# Reading substitutions in a nanobody designed against a DUF1330 protein

The starting design is a 125-residue nanobody modelled against a DUF1330 domain-containing protein from Alphaproteobacteria. Its CDR3 lies along a target helix and reaches a neighboring loop, while CDR1 meets a strand.

Target sequence: MPAYMVILAEINDPAAFRCYALKAAKLITEFGGEYIVRGIGESECLEGDWPDTTRLVISKWPSMATARAFWHSEAYAEIKKLRQGNATVRVRLIEGIEDL

Starting nanobody: QVQLQESGGGLVQAGGSLRLSCTTSGFTSDNHIMSWFRQAPGEEREFVGEIKWRDGSTRYADSVKGRFTISRDNAKNTFYLQMNSLKTEDTAVYYCARLIVFDYDPDDPEVYYPWGQGTQVTVSS

The two are predicted to dock like this:
């Protein structure tokens, strides 16, 4: 069962956020995660109040366990400090359906 | 775990040709951008070209455009750098790498992970 980490982000200081973004992407890749929605493509708010300034990022993981291991790792705990004050994020980890 | 391995480097005379290979493993989707970089002694890694795995489209640095071609073989999980009309300034270690951060300049080595170990290309006059 794949897992998906869904992130809503308001990035206040993109230049300061860059260090976090690069280190997090590398660590995600090392743990077996992969970005499938990167928040930079065409997007459209079709209903509801969803500001254009809110970025949606989705990573796909081999399992809930693998995604939890990344999130709770000491390495990620250190990297997470780099985004303090630079962004407001909401993160939800969700189990997906089988890949067919 | 994603792994990359370059091969095919060697010594070649100026004006000659050489084909490099990068074998890939451990990918979970086909939505990848893969690139070749090179590094001459004492220099930073320099972007050479990219291929988008899904549709096969390519982009090249100006210094190699028209001389170098990138292609892929999905059945072998391999992509290639065909280098023609080689010049002594093409002498470098050549690396393959996967783009992992799309928000920033795709020519910047920092947005790539993992990297292969590199293969030496030496162009003699």
């Amino acid at each position: 069962m794949p897992a998906y980490m869904v992130i809503l982000a308001e990035i206040n200081d993109p230049a300061a956020f860059r260090c976090y973004a690069l280190k997090a992407a590398k660590l995600i890749t090392e743990f077996g995660g992969e970005y499938i929605v990167r928040g930079i493509g065409e997007s459209e708010c079709l209903e509801g109040d969803w500001p254009d300034t809110t970025r949606l990022v989705i990573s796909k993981w081999p399992s809930m366990a693998t995604a939890r291991a990344f999130w709770h790792s000491e390495a990620y705990a250190e990297i997470k400090k780099l985004r303090q004050g630079n962004a407001t994020v909401r993160v939800r980890l969700i189990e997906g359906i089988e890949d067919l | 775990q994603v792994q990359l391995q370059e091969s095919g480097g060697g010594l070649v005379q100026a004006g000659g040709s050489l084909r490099l290979s990068c074998t890939t493993s451990g990918f979970t989707s086909d939505n990848h951008i893969m690139s070749w970089f090179r590094q001459a002694p004492g220099e930073e890694r320099e972007f050479v070209g990219e291929i988008k795995w899904r549709d096969g489209s390519t982009r090249y640095a100006d210094s190699v455009k028209g001389r170098f071609t990138i292609s892929r073989d999905n059945a072998k999980n391999t992509f290639y750098l065909q280098m023609n009309s080689l010049k002594t300034e093409d002498t470098a270690v050549y690396y393959c790498a996967r783009l992992i951060v799309f928000d920033y300049d795709p020519d910047d080595p920092e947005v790539y992970y993992p990297w292969g170990q590199g293969t030496q290309v030496t162009v003699s006059s």

Numbering runs sequentially along each chain, without an antibody scheme, and residues belong to the binder unless marked as the target's. All structures and binding outcomes here are computer predictions rather than measurements.

On the helix, Ile100 rests against target Ala25 and Lys26, while Val101, Glu110 and Val111 gather around target Leu22. Tyr113 covers target Lys26, Thr29 and Glu30, hydrogen bonding to the last. Target Arg18 lies against Tyr104 and forms salt bridges with Asp108 and Glu110. Beyond the helix, Phe102 contacts target Arg38 and Ile40, Asp103 pairs with target Arg55, and Thr28 and Ser29 hydrogen bond to target Glu34.

Each variant is built on and compared with the template, meaning the best design so far.

## 1. His32→Asn

His32→Asn leaves predicted binding about the same, and the template is unchanged. Both side chains only graze target Glu34 from CDR1, so there seems little to lose or gain. A new backbone hydrogen bond between Thr28 and that glutamate brings no evident benefit.

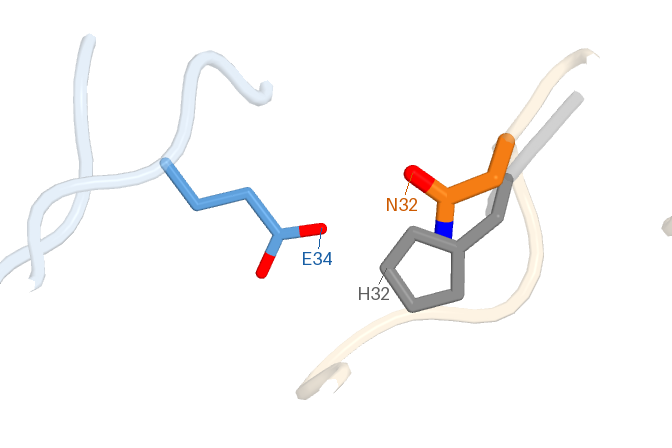
His32→Asn beside target Glu34, with the old side chain gray, the new one orange and the target blue. Only one of the repeated predictions is pictured each time, with dashes for its possible hydrogen bonds; the description keeps to bonds found in a majority of the models.

## 2. His32→Arg/Val101→Trp/Asp103→Ile

His32→Arg/Val101→Trp/Asp103→Ile is predicted to impair binding and is dropped. The variant has no reliable pose from which to read contacts. Tryptophan may be too large for valine's place against target Leu22, and isoleucine cannot keep the salt bridge to target Arg55, but the three effects cannot be separated.

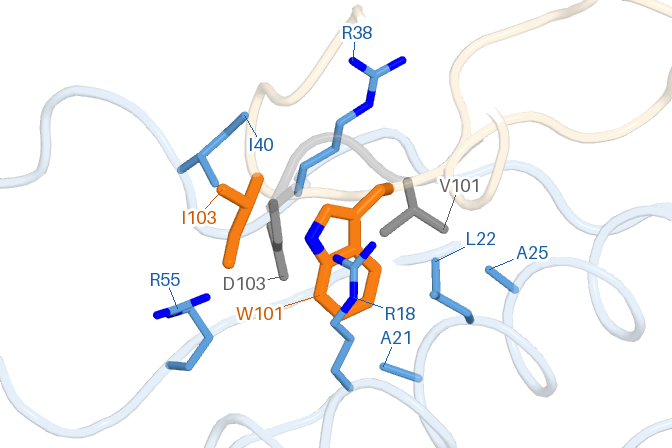
Val101→Trp and Asp103→Ile, with target Leu22, Arg38, Ile40 and Arg55.

## 3. Ser29→Tyr/Ile100→Trp/Asp103→Trp

The predicted effect of Ser29→Tyr/Ile100→Trp/Asp103→Trp is strongly negative, so the template stays. Large aromatics replace a hydrogen bond partner of target Glu34, the isoleucine on the helix and the charge facing target Arg55. Crowding is plausible, although the complex is too uncertain to show where.

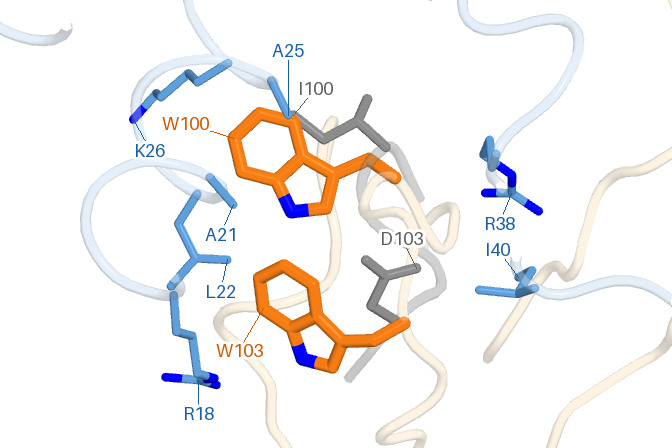
Ile100→Trp and Asp103→Trp, with target Ala25, Lys26, Arg38 and Ile40.

## 4. Thr28→Ile

Thr28→Ile is computed to be favorable and becomes the template. This CDR1 position gives up its hydrogen bond to target Glu34, and isoleucine finds no lasting partner. Ser29 also loses its bond to that glutamate, and Phe102 loosens from target Ile40. These are all losses, so the contacts do not explain the gain.

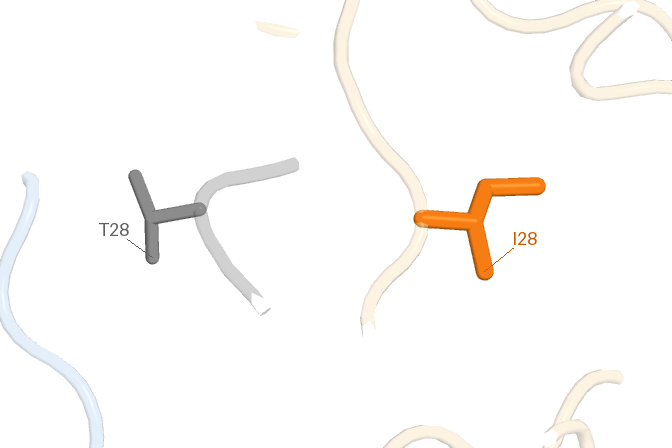
Thr28→Ile, with the old binder laid onto the new pose and no target residue near enough to draw.

## 5. Asn31→Arg/Val101→Leu/Glu110→Asp

Asn31→Arg/Val101→Leu/Glu110→Asp is predicted to improve binding, and all three substitutions join Ile28 in the template. Where asparagine hardly reaches target Glu34, Arg31 forms a salt bridge and also leans on target Ile36. Leu101 keeps valine's contact with target Leu22 and extends to target Ala21, Ala25 and Tyr35.

The shorter Asp110 stays against target Leu22 but gives up the salt bridge to target Arg18. Packing also lapses between Phe102 and target Arg38, and between Tyr104 and target Leu22. The new charge pair and broader hydrophobic coverage may together outweigh these costs.

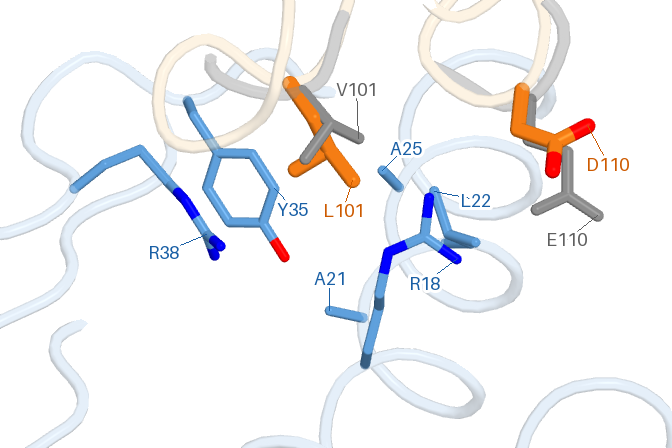
Val101→Leu and Glu110→Asp, with target Arg18, Ala21, Leu22, Ala25 and Tyr35.

## 6. His32→Asn/Leu101→Val/Asp110→Glu

His32→Asn/Leu101→Val/Asp110→Glu is computed to be unfavorable and is set aside. In this template His32 hydrogen bonds to target Glu34, which asparagine only brushes. Valine retreats to target Leu22 alone, and Asp103 comes away from target Ile40.

Glu110 recovers its salt bridge to target Arg18, and Phe102 and Tyr104 regain the packing lost in variant 5, apparently without compensating. Since histidine now has a bond to lose, the neutral result of variant 1 need not carry over.

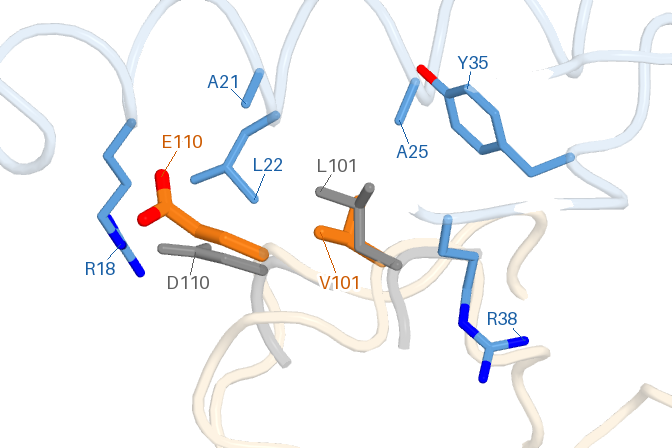
Leu101→Val and Asp110→Glu, with target Arg18, Ala21, Leu22, Ala25 and Tyr35.

## 7. Arg31→Thr

For Arg31→Thr the predicted effect is negative, and the template keeps arginine. Threonine offers target Glu34 a hydrogen bond in place of the salt bridge and no longer rests on target Ile36. Although Asp110 gains a salt bridge to target Arg18, arginine's charge and reach appear to be worth more in this setting.

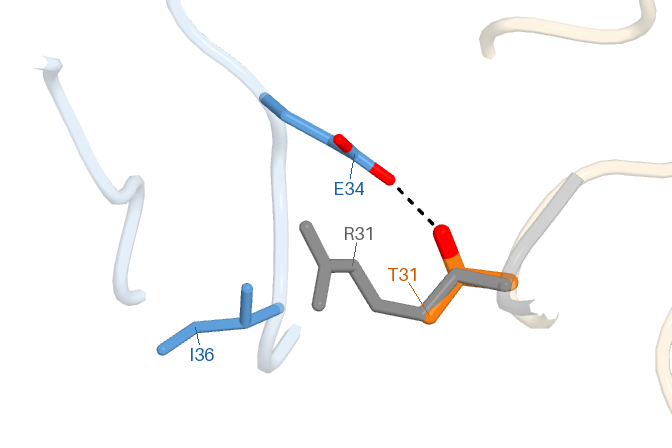
Arg31→Thr beside target Glu34 and Ile36.

## 8. Ile100→Pro/Asp108→Asn/Asp110→Lys

Ile100→Pro/Asp108→Asn/Asp110→Lys is predicted to impair binding severely and is discarded. No dependable pose emerges, leaving only chemical reasoning. Proline constrains the backbone where isoleucine meets target Ala25 and Lys26. The other substitutions remove two negative charges near target Arg18 and add a positive one, which could turn attraction into repulsion.

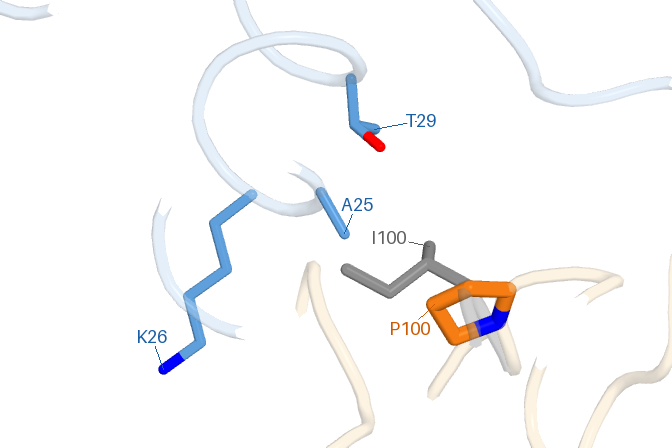
Ile100→Pro laid onto the template's pose, with target Ala25, Lys26 and Thr29.

## 9. Ile100→Arg

Ile100→Arg alone is computed to be highly unfavorable, so isoleucine stays. The nanobody can no longer be placed with confidence. Isoleucine suits the methyl group of target Ala25 and the hydrocarbon stem of target Lys26, whereas arginine probably forces a long, charged side chain onto that patch, next to a like charge.

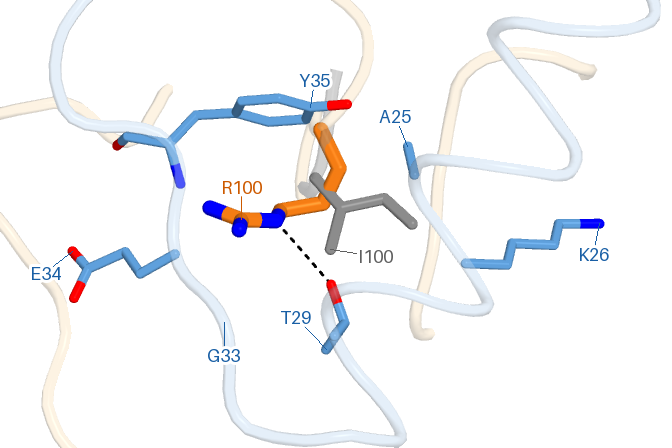
Ile100→Arg, with target Ala25, Lys26, Thr29, Glu34 and Tyr35.

## 10. Tyr104→Asp

Tyr104→Asp has a large negative predicted effect and is not kept. The tyrosine lies against target Arg18 and Ala21, while aspartate holds no stable contact. Neighboring Asp103 also loses the salt bridges it makes in the template to target Arg38 and Arg55. The ring may therefore both cover the helix and position this stretch of CDR3, jobs that a short acid is ill suited to even with an arginine nearby.

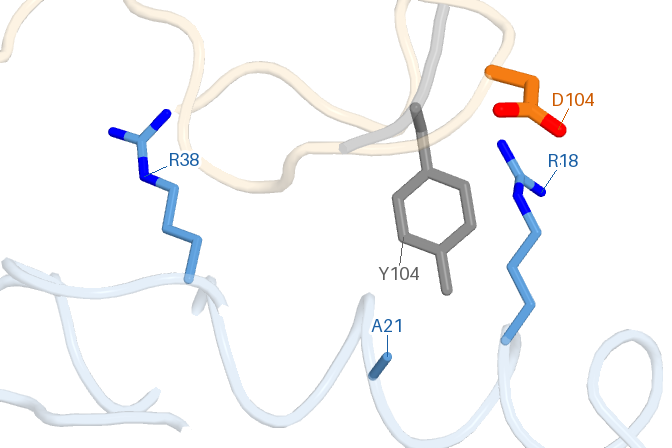
Tyr104→Asp among target Arg18, Ala21 and Arg38.

## 11. Leu101→Met/Phe102→Glu/Asp103→Phe

Leu101→Met/Phe102→Glu/Asp103→Phe is predicted to impair binding greatly, leaving the template as it is. The variant alters the leucine on the helix, puts a charge near hydrophobic target Ile40 and removes the acid paired with target Arg38 and Arg55. Without a trustworthy pose, any of these could be responsible.

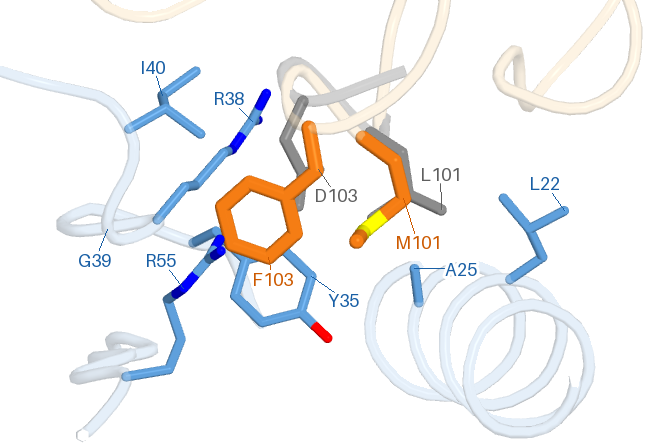
Leu101→Met and Asp103→Phe, with target Leu22, Tyr35, Arg38, Ile40 and Arg55.

## 12. His32→Tyr/Leu101→Gly/Asp110→Glu

The predicted effect of His32→Tyr/Leu101→Gly/Asp110→Glu is negative, and none of it carries forward. Tyrosine loses histidine's hydrogen bond to target Glu34, glycine retains only a glancing contact with target Leu22, and Asp103 loses its salt bridge to target Arg38. Glu110 trades packing against target Leu22 for a salt bridge to target Arg18, and Phe102 returns to target Arg38, but these gains seem insufficient.

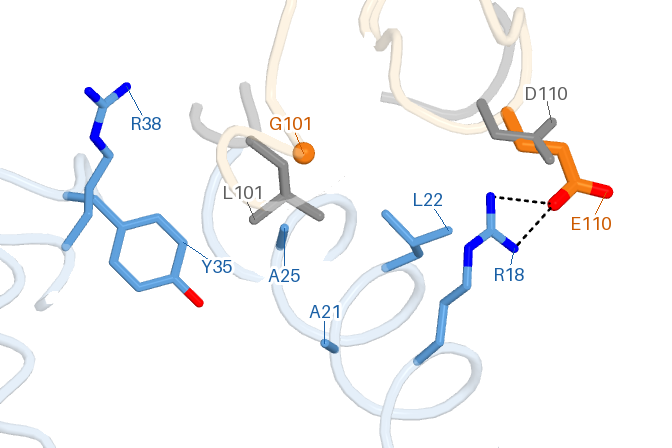
Leu101→Gly and Asp110→Glu, with target Arg18, Leu22, Ala25 and Arg38.

## 13. Ile100→Pro/Tyr112→Arg/Tyr113→Arg

Ile100→Pro/Tyr112→Arg/Tyr113→Arg is computed to be very unfavorable and is dropped. Its placement is uncertain. In the template Tyr112 only skims target Lys26, but Ile100 and Tyr113 together cover target Ala25, Lys26, Thr29 and Glu30. Replacing that cover while bringing two positive charges near the lysine is a likely problem.

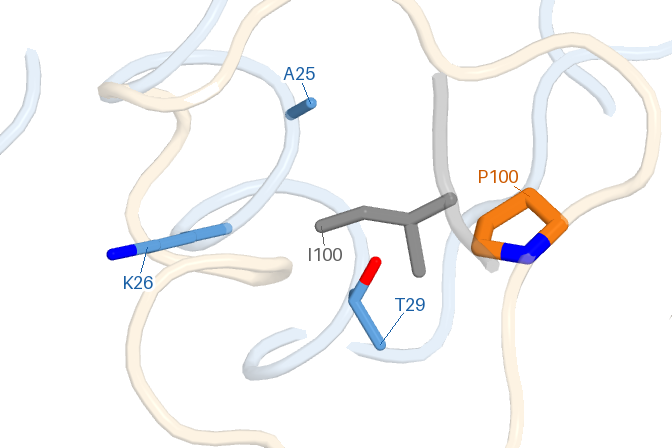
Ile100→Pro superposed on the template's pose, beside target Ala25, Lys26 and Thr29.

## 14. Phe102→Ile/Asp103→Ile/Tyr104→Arg

With Phe102→Ile/Asp103→Ile/Tyr104→Arg, the predicted effect is sharply negative and the template stands. No convincing complex results. This segment loses two rings and an acid and gains a positive charge, which may sit poorly among target Arg18, Arg38 and Arg55. Variant 10 suggests that losing the tyrosine contributes.

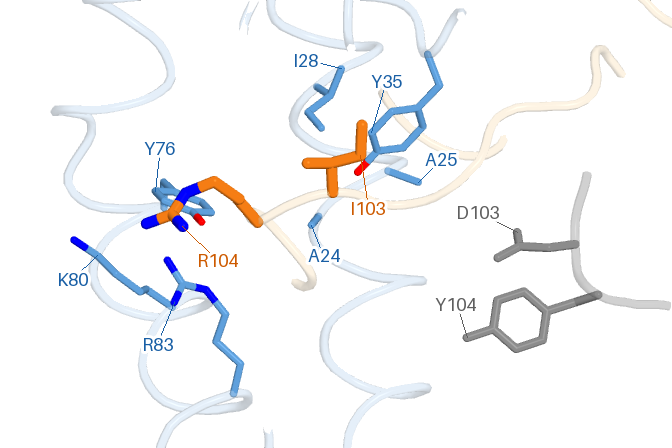
Asp103→Ile and Tyr104→Arg laid onto the template's pose, with target Ala25, Tyr35, Tyr76, Lys80 and Arg83.

## 15. Ile100→Leu

Ile100→Leu is predicted to impair binding substantially and is rejected. Leucine keeps target Ala25 but loses target Lys26. Elsewhere, Tyr104 slips off target Ala21, while Asp103 gains packing against target Arg38. The penalty is large for a swap between isomers, which suggests that shape matters here: isoleucine branches next to the backbone, leucine one carbon farther out.

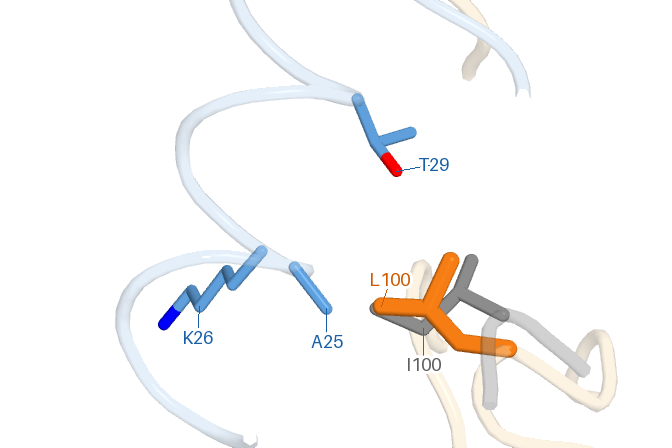
Ile100→Leu against target Ala25, Lys26 and Thr29.

## 16. His32→Gln/Leu101→Val/Tyr112→Phe

His32→Gln/Leu101→Val/Tyr112→Phe is computed to be strongly unfavorable, so the template is retained. Glutamine fails to keep the hydrogen bond to target Glu34, valine reaches only target Leu22, and position 112 loses its faint contact with target Lys26. In return, Ser29 bonds to target Glu34 and Tyr104 meets target Leu22. These modest shifts do not fully explain so large a drop.

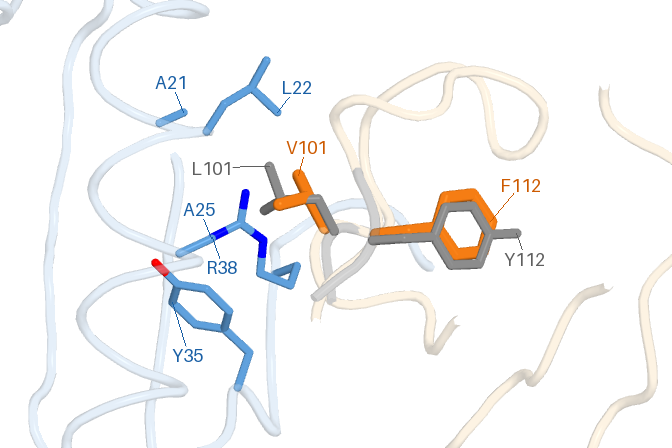
Leu101→Val and Tyr112→Phe, with target Ala21, Leu22, Ala25 and Tyr35.

## 17. Asp110→Val

The predicted effect of Asp110→Val is severely negative, and aspartate remains. Its template contact is with target Leu22, which might seem to invite a hydrophobic residue, yet valine yields no reliable pose. An acid may suit the positive surroundings of target Arg18, or valine's branching may distort CDR3.

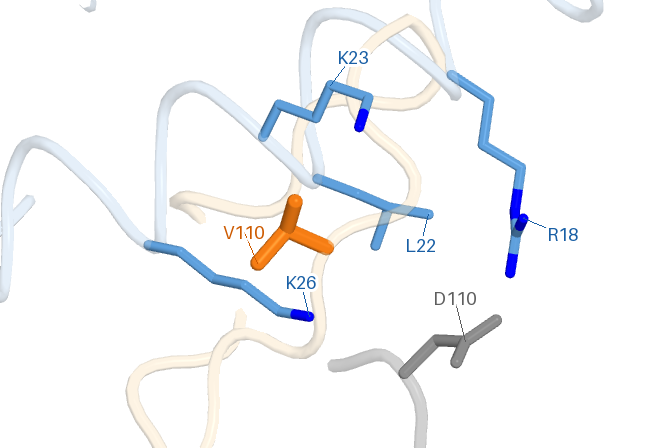
Asp110→Val laid onto the template's pose, with target Arg18, Leu22, Lys23 and Lys26.

## 18. Arg31→Thr/Leu101→Ala/Asp103→Gly

Arg31→Thr/Leu101→Ala/Asp103→Gly is predicted to improve binding and becomes the template. Thr31 replaces arginine's contacts with a hydrogen bond to target Glu34 and a backbone hydrogen bond to target Arg38. Ala101 only grazes target Leu22 and Ala25, Gly103 gives up the salt bridges to target Arg38 and Arg55, and Asp110 leaves target Leu22.

Phe102, however, goes from scarcely meeting target Ile40 to nestling against target Tyr35, Arg38 and Ile40. Shrinking both its neighbors may give the ring room and backbone freedom to settle. Arg31→Thr alone is computed to be unfavorable and the other two are not isolated, so credit goes to the combination.

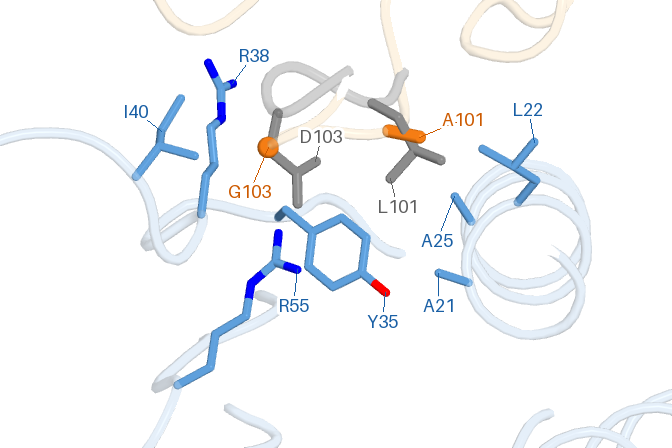
Leu101→Ala and Asp103→Gly, with target Leu22, Ala25, Tyr35, Arg38, Ile40 and Arg55.

## What the target wants from a binder

Variant 18 is the best design overall, differing from the start by Thr28→Ile/Asn31→Thr/Val101→Ala/Asp103→Gly/Glu110→Asp. Its predicted binding is far better than the starting design's, with moderate confidence in the modelled interface.

Final nanobody: QVQLQESGGGLVQAGGSLRLSCTTSGFISDTHIMSWFRQAPGEEREFVGEIKWRDGSTRYADSVKGRFTISRDNAKNTFYLQMNSLKTEDTAVYYCARLIAFGYDPDDPDVYYPWGQGTQVTVSS

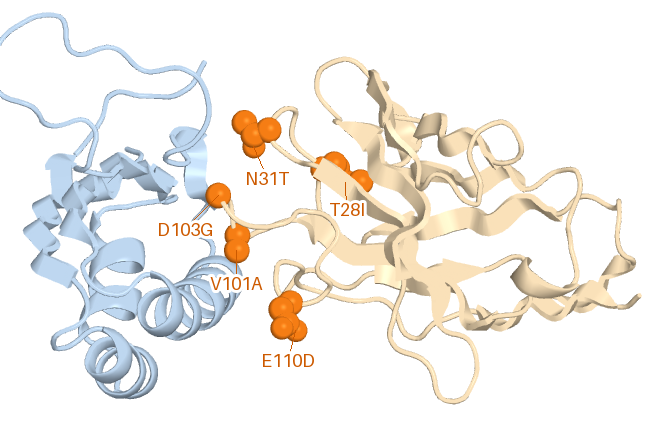
The final complex, with the target pale blue, the binder pale orange and side chains that differ from the start as orange spheres.

The predictions favor an interface carried mainly by CDR3. Along the helix, they favor isoleucine at 100 on target Ala25 and Lys26, with tyrosine at 104 on target Arg18 and Ala21. Asp108 pairs with target Arg18, and Tyr113 covers target Lys26, Thr29 and Glu30, although neither is tested alone. Beside the helix, the favored combination is an aromatic Phe102 against target Tyr35, Arg38 and Ile40, with a backbone hydrogen bond to target Arg55, small residues at 101 and 103, and a hydrogen bond donor at 31 for target Glu34.

The predictions disfavor arginine or even leucine at 100, aspartate at 104 and valine in place of the acid at 110. Bulky hydrophobic residues at 103 and added positive charge elsewhere in CDR3 also look worth avoiding, though that evidence comes only from combined substitutions.